A nanobody against a bacterial MaoC-like protein

The target is a bacterial MaoC-like domain-containing protein, possibly a single domain of a longer chain. The binder is a nanobody, and both chains are numbered sequentially, without an antibody numbering scheme.

Target: MQTPPNSWLPLEEFRITPEGRWETRGRFGSHSEWFSGHFDECPLVPGVALLSLAVETVIRQALGTERILKISGFSRVRFKHLVFPDEELVISVAAMTQDPKAELDFYLTCHGEPVVQGLLKVTEEICF

Starting nanobody: QVQLVESGGGLVQPGGSLRLSCAASRSSIRHYGAGWYRQAPGKERESVASHPPDGTTSYADSVKGRFTISRDNAKNTVYLQMNSLKPEDTAVYYCTTSRILRPGPSWGQGTQVTVSS

The predicted pose of the binder on its target:
Amino acid sequence: MQTPPNSWLPLEEFRITPEGRWETRGRFGSHSEWFSGHFDECPLVPGVALLSLAVETVIRQALGTERILKISGFSRVRFKHLVFPDEELVISVAAMTQDPKAELDFYLTCHGEPVVQGLLKVTEEICF
Amino acid sequence: QVQLVESGGGLVQPGGSLRLSCAASRSSIRHYGAGWYRQAPGKERESVASHPPDGTTSYADSVKGRFTISRDNAKNTVYLQMNSLKPEDTAVYYCTTSRILRPGPSWGQGTQVTVSS
């Protein structure tokens, strides 16, 4: 099953910050399927779309093809700022501990302002 | 715990080229993100180029089209090919690696690049 084209979740400009965080950039275009059947006069990026960008960052940018990493959920998610189509988002992800039930701290910013943050729960599967 | 050693720096004239190497040991870097940073005197360390495990690279605007990051997993080494060098590229260049499920990056000791007539 193919993932949607990058026009939905265009993840670009991967960088390792000095603190070891994995950082990417993305945005949602105004013609994106995320806005189909929603508000014509005042479109907003849905919260679930913002969370999907965080998940995609982990799946696409953080993992090699030989590792299996399961995303089991989110916790402590806080939405702080509205996001409109075509605004650039910076996605930042890092491990909190080296715990086997690893939680990845994530946040997204827009124009330097926090828009959502939380913990992404992950499990690394062992292949035999 | 990945150990990183940079090499390949030196003195070069404007317009010249250098290839920096970052040899990794103690662990394979196959699944690590890699990056090059630089720090000029009196300035903060800045990102120059990055290479995620999946191969999509990125560059600072000031070096796009002139620098290329690459990796050779068989040699456990990350490279920075630097072409069309300018005096403003003068800096200590540092290699870094990181893996998403591990806190903190690994850093090398740095290698000096000087671009001068």

The site spans the target's loop and strand segment from Leu11 to Trp22, a helix end and loop from Arg60 to Glu66, and neighbouring strands. Exposed glutamates and arginines surround the nonpolar Phe14, Ile16 and Trp22. All structures here are computed, and every effect on binding is a judgement drawn from the modelled interface, not a measurement. Each variant is compared with its parent, the best design up to that point.

1. Versus the parent, S58G in CDR2 is predicted to bind better. The binder's Ser58 lies against target Glu13 and hydrogen-bonds to the Phe14 backbone, whereas glycine only grazes them. In exchange, binder Ser50 bonds to the backbone of target Ile16, binder Lys64 forms a salt bridge with target Glu13, and binder Ile100 reaches target Val58. Removing the side chain may let CDR2 settle closer. This variant becomes the parent.

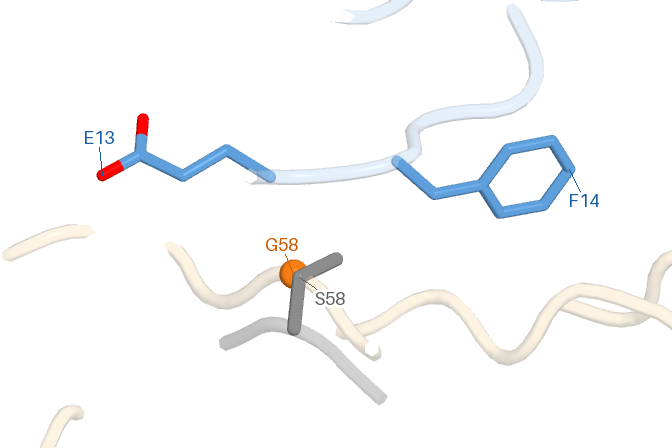
S58G beside target Glu13 and Phe14, with the old side chain gray, the new residue orange and target residues blue. Each close-up shows one of several predicted models, with close polar atoms joined by dashes; the text counts only contacts that most of the models share.

2. In the model, H31N in CDR1 with D54S in CDR2 probably boosts affinity. Binder residue 31 shifts from target Glu66 to Thr65. Binder Asp54 hardly reaches target Arg60, while serine rests on Leu63 and hydrogen-bonds to its backbone. Binder Ile100 gains target Val93, although binder Leu101 leaves target Val122 and binder Arg102 loses its salt bridge to target Glu124. Small neutral polar groups may suit this acidic loop, but neither mutation can be credited alone. Both are carried forward.

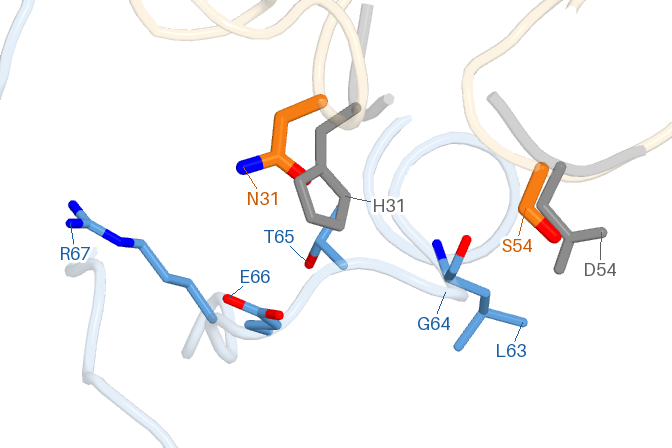
H31N and D54S beside the target stretch from Leu63 to Arg67.

3. With G58A in place, the binder is predicted to bind worse. The added methyl touches target Glu13, but the hydrogen bond from binder Ser50 to the target's Ile16 backbone disappears. Even a small side chain seems able to disturb the neighbouring fit, and glycine stays.

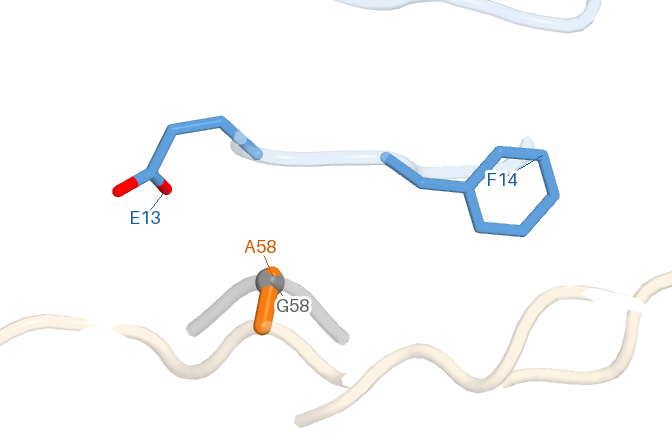
G58A beside target Glu13 and Phe14.

4. Predicted binding after P53L and G58D, both in CDR2, is much weaker. In the parent, binder Pro53 rests on target Trp22 and binder Gly58 skims target Glu13 and Phe14. The variant cannot be placed reliably, so its contacts are unknown. Losing proline's rigidity or bringing an acid near Glu13 could each be responsible, and neither mutation is kept.

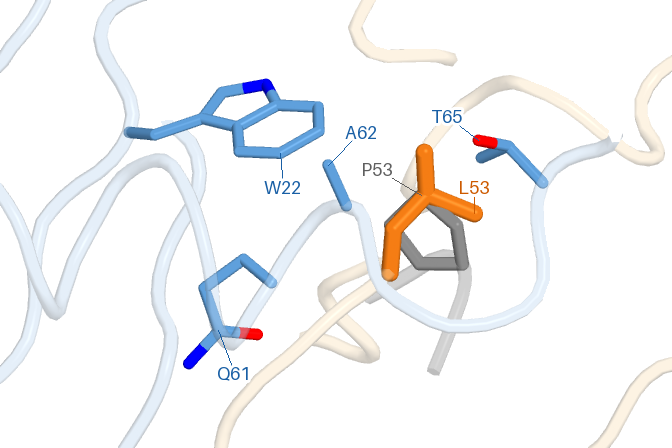
P53L, with the variant laid onto the parent's pose, near target Trp22, Gln61, Ala62 and Thr65.

5. Under G33A in CDR1, computed affinity hardly moves. Alanine meets target Phe14, Ile16 and Trp22, which glycine only brushes. Binder Asn31 trades target Thr65 for a hydrogen bond to the Gly64 backbone, binder Pro53 gains target Gln61 and Ala62, and binder Ser54 loses its packing against target Leu63. The gains and losses may cancel, and the parent stands.

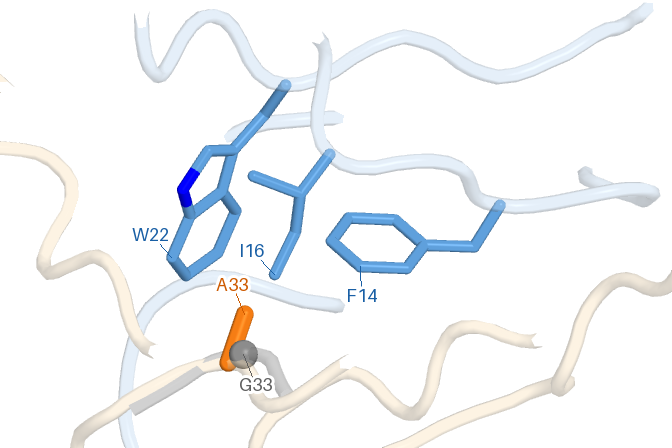
G33A beside target Phe14, Ile16 and Trp22.

6. Relative to the parent, S50Y in CDR2 is predicted to bind far worse. Binder Ser50 fits against target Phe14 and Arg15 and hydrogen-bonds to the Ile16 backbone. With tyrosine, no dependable binding arrangement emerges. The ring is probably too large for a place so near the target's main chain, and serine is retained.

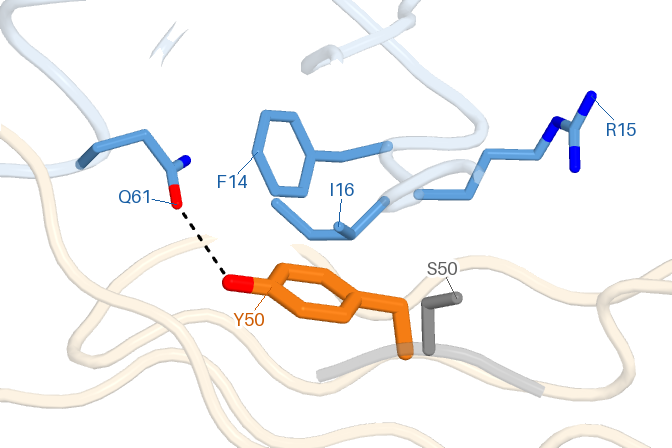
S50Y near target Phe14, Arg15, Ile16 and Gln61.

7. According to the model, G58W probably lowers affinity. Tryptophan reaches target Glu13 and Arg15, but the binder loses the Lys64 salt bridge to Glu13, along with Ser47's contact with Arg15 and Ser54's with target Leu63. The bulky ring appears to make its contacts at its neighbours' expense, and it is dropped.

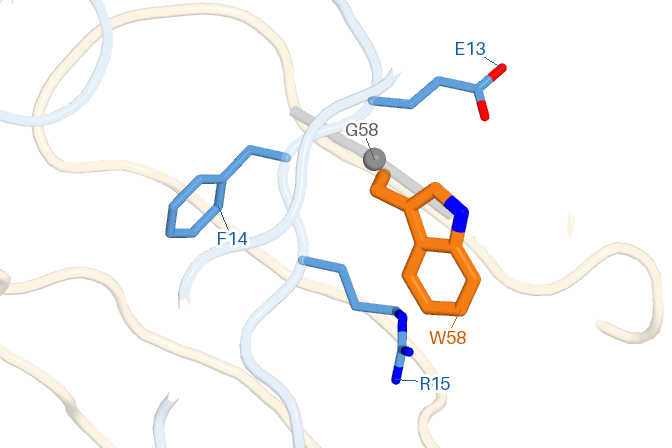
G58W beside target Glu13, Phe14 and Arg15.

8. With G33A and the CDR3 mutation S98A in place, the binder is expected to bind about the same. Binder Ala33 again meets target Phe14, Ile16 and Trp22, and binder Pro53 gains target Gln61. Binder Ser98 lies against target Ile16 and Gly20 and hydrogen-bonds to Gly20 and Trp22, whereas alanine keeps only a faint touch on Ile16 and Trp22. Since G33A alone is neutral, these bonds appear to add little. The parent is unchanged.

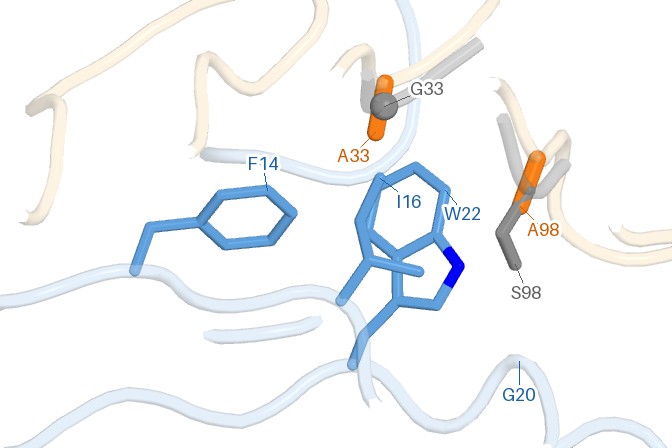
S98A and G33A beside target Phe14, Ile16, Gly20 and Trp22.

9. Modelled binding after P52G in CDR2 and S98A is essentially the same. Binder Gly52 largely gives up proline's contact with target Phe14 and Gln61. Binder Ala98 here stays against target Ile16 and Gly20 and keeps the backbone hydrogen bond to Trp22. Binder Pro53 and Ser54 engage Gln61, the serine shedding its packing against target Leu63, which may offset the loss at position 52. Neither mutation is adopted.

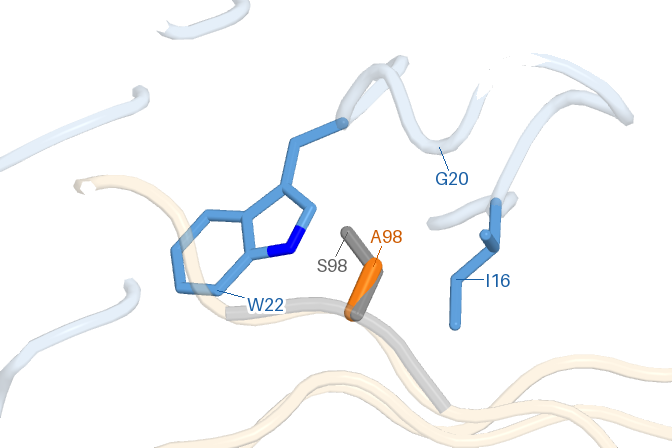
S98A beside target Ile16, Gly20 and Trp22.

10. Under P52A, predicted affinity moves upward. Alanine preserves proline's contacts with target Phe14 and Gln61, and the gains come nearby. Binder Ser54 pairs backbone to backbone with Gln61, binder Pro53 reaches target Thr65, and binder Asn31 hydrogen-bonds to the backbone of target Glu66. Alanine may relax the loop while retaining the nonpolar contact that glycine gives up. This variant is the new parent.

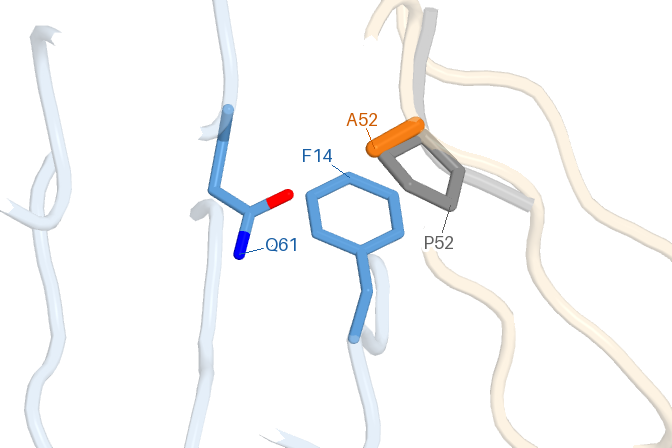
P52A beside target Phe14 and Gln61.

11. Versus the parent, G58S with P105A in CDR3 is expected to bind about equally well. Binder Gly58 and Thr57 now share main-chain hydrogen bonds with target Phe14. Serine still bonds to that backbone and touches target Glu13, but Thr57's bond is lost. Binder Ala105 loosens proline's contact with target Glu19 and Gly20, while binder Trp107 gains target Pro18. Glycine's advantage may therefore depend on context, or be masked by P105A. The parent stays.

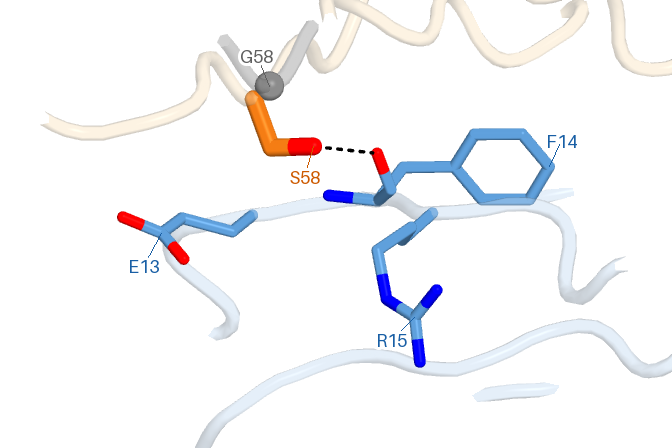
G58S beside target Glu13, Phe14 and Arg15.

12. In the model, R99L in CDR3 probably does not alter affinity. Binder Arg99 sits near the like charge of target Arg67; leucine removes that pairing and only brushes target Trp22. Any repulsion seems minor, and arginine remains.

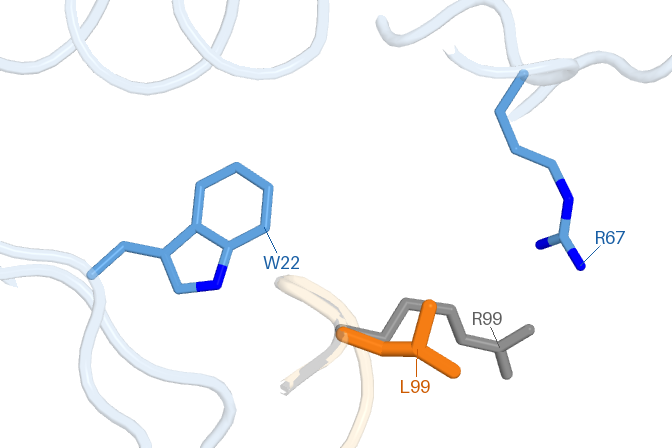
R99L near target Trp22 and Arg67.

13. With S98I in place, the binder is predicted to bind less well. Isoleucine contacts target Ile16 and Trp22 but forfeits the hydrogen bonds to Gly20 and Trp22. The contacts gained with P52A, at target Gln61, Thr65 and Glu66, also vanish. Because alanine is tolerated here, branched bulk is a likelier cause than the missing hydroxyl. Serine is kept.

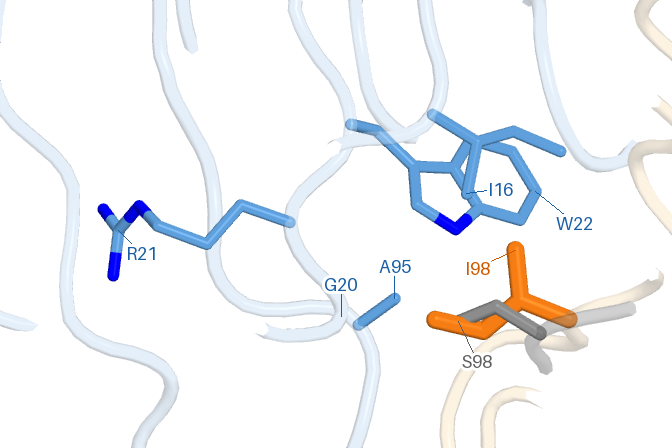
S98I among target Ile16, Gly20, Arg21, Trp22 and Ala95.

14. Computed binding after R99Y is about the same. Tyrosine replaces the charge near target Arg67 with a hydrogen bond to target Glu124. In the binder's framework, Tyr37 bonds to target Arg15 and Trp107 meets target Pro18. These added contacts do not explain the flat result, and the mutation is not kept.

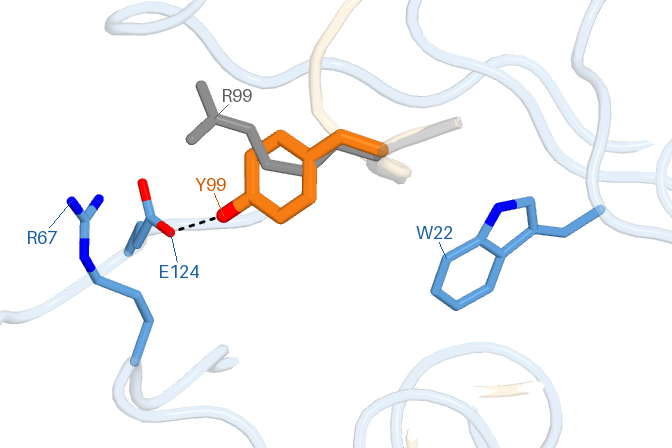
R99Y near target Trp22, Arg67 and Glu124.

15. Under Y32F in CDR1, expected affinity stays about level. Either ring makes only glancing contact with target Trp22, so the hydroxyl probably has little part in recognition. The parent is retained.

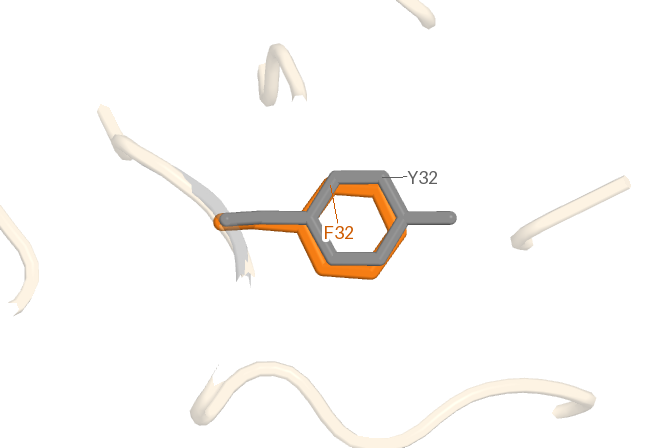
Y32F, with no target residue close enough to be drawn.

The best design is variant 10, which carries H31N, P52A, D54S and S58G. It is predicted to bind far better than the starting nanobody, through a confidently modelled interface.

Final nanobody: QVQLVESGGGLVQPGGSLRLSCAASRSSIRNYGAGWYRQAPGKERESVASHAPSGTTGYADSVKGRFTISRDNAKNTVYLQMNSLKPEDTAVYYCTTSRILRPGPSWGQGTQVTVSS

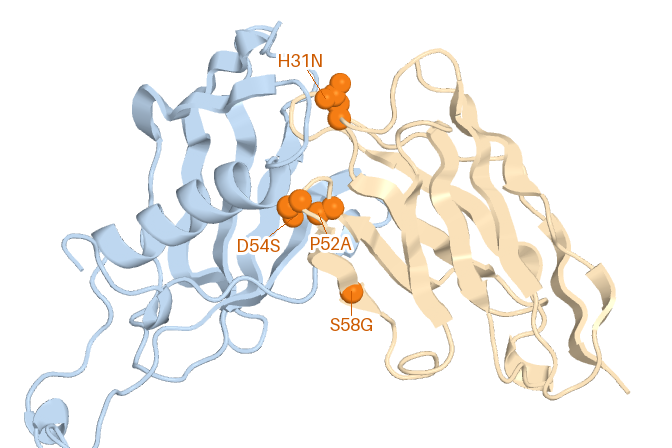
The final complex, with the target pale blue, the binder pale orange and side chains that differ from the start as orange spheres.

The predictions favor a binder that lies close along the target's exposed backbone. Binder Tyr37 and Ser50 hydrogen-bond to the main chain of target Ile16, and binder Thr57 and Gly58 to that of Phe14, with a salt bridge from binder Lys64 to target Glu13 alongside. Glycine is the safest choice at binder position 58, and serine at 50. Alanine is preferred at 52, followed by Pro53 against target Trp22. The neutral polar pair Asn31 and Ser54, tested only together, suits the target's Gln61 to Glu66 stretch.

In CDR3, the models favor a small residue at 98, with nonpolar Ile100 and Leu101, never varied here, covering target Trp22, Leu69, Val93, Leu104 and Val122. Binder positions 32, 33 and 99 accept the mutations tried without predicted benefit. The changes to avoid are bulk at 50, 58 or 98, even alanine at 58, and the combination of Leu53 with Asp58.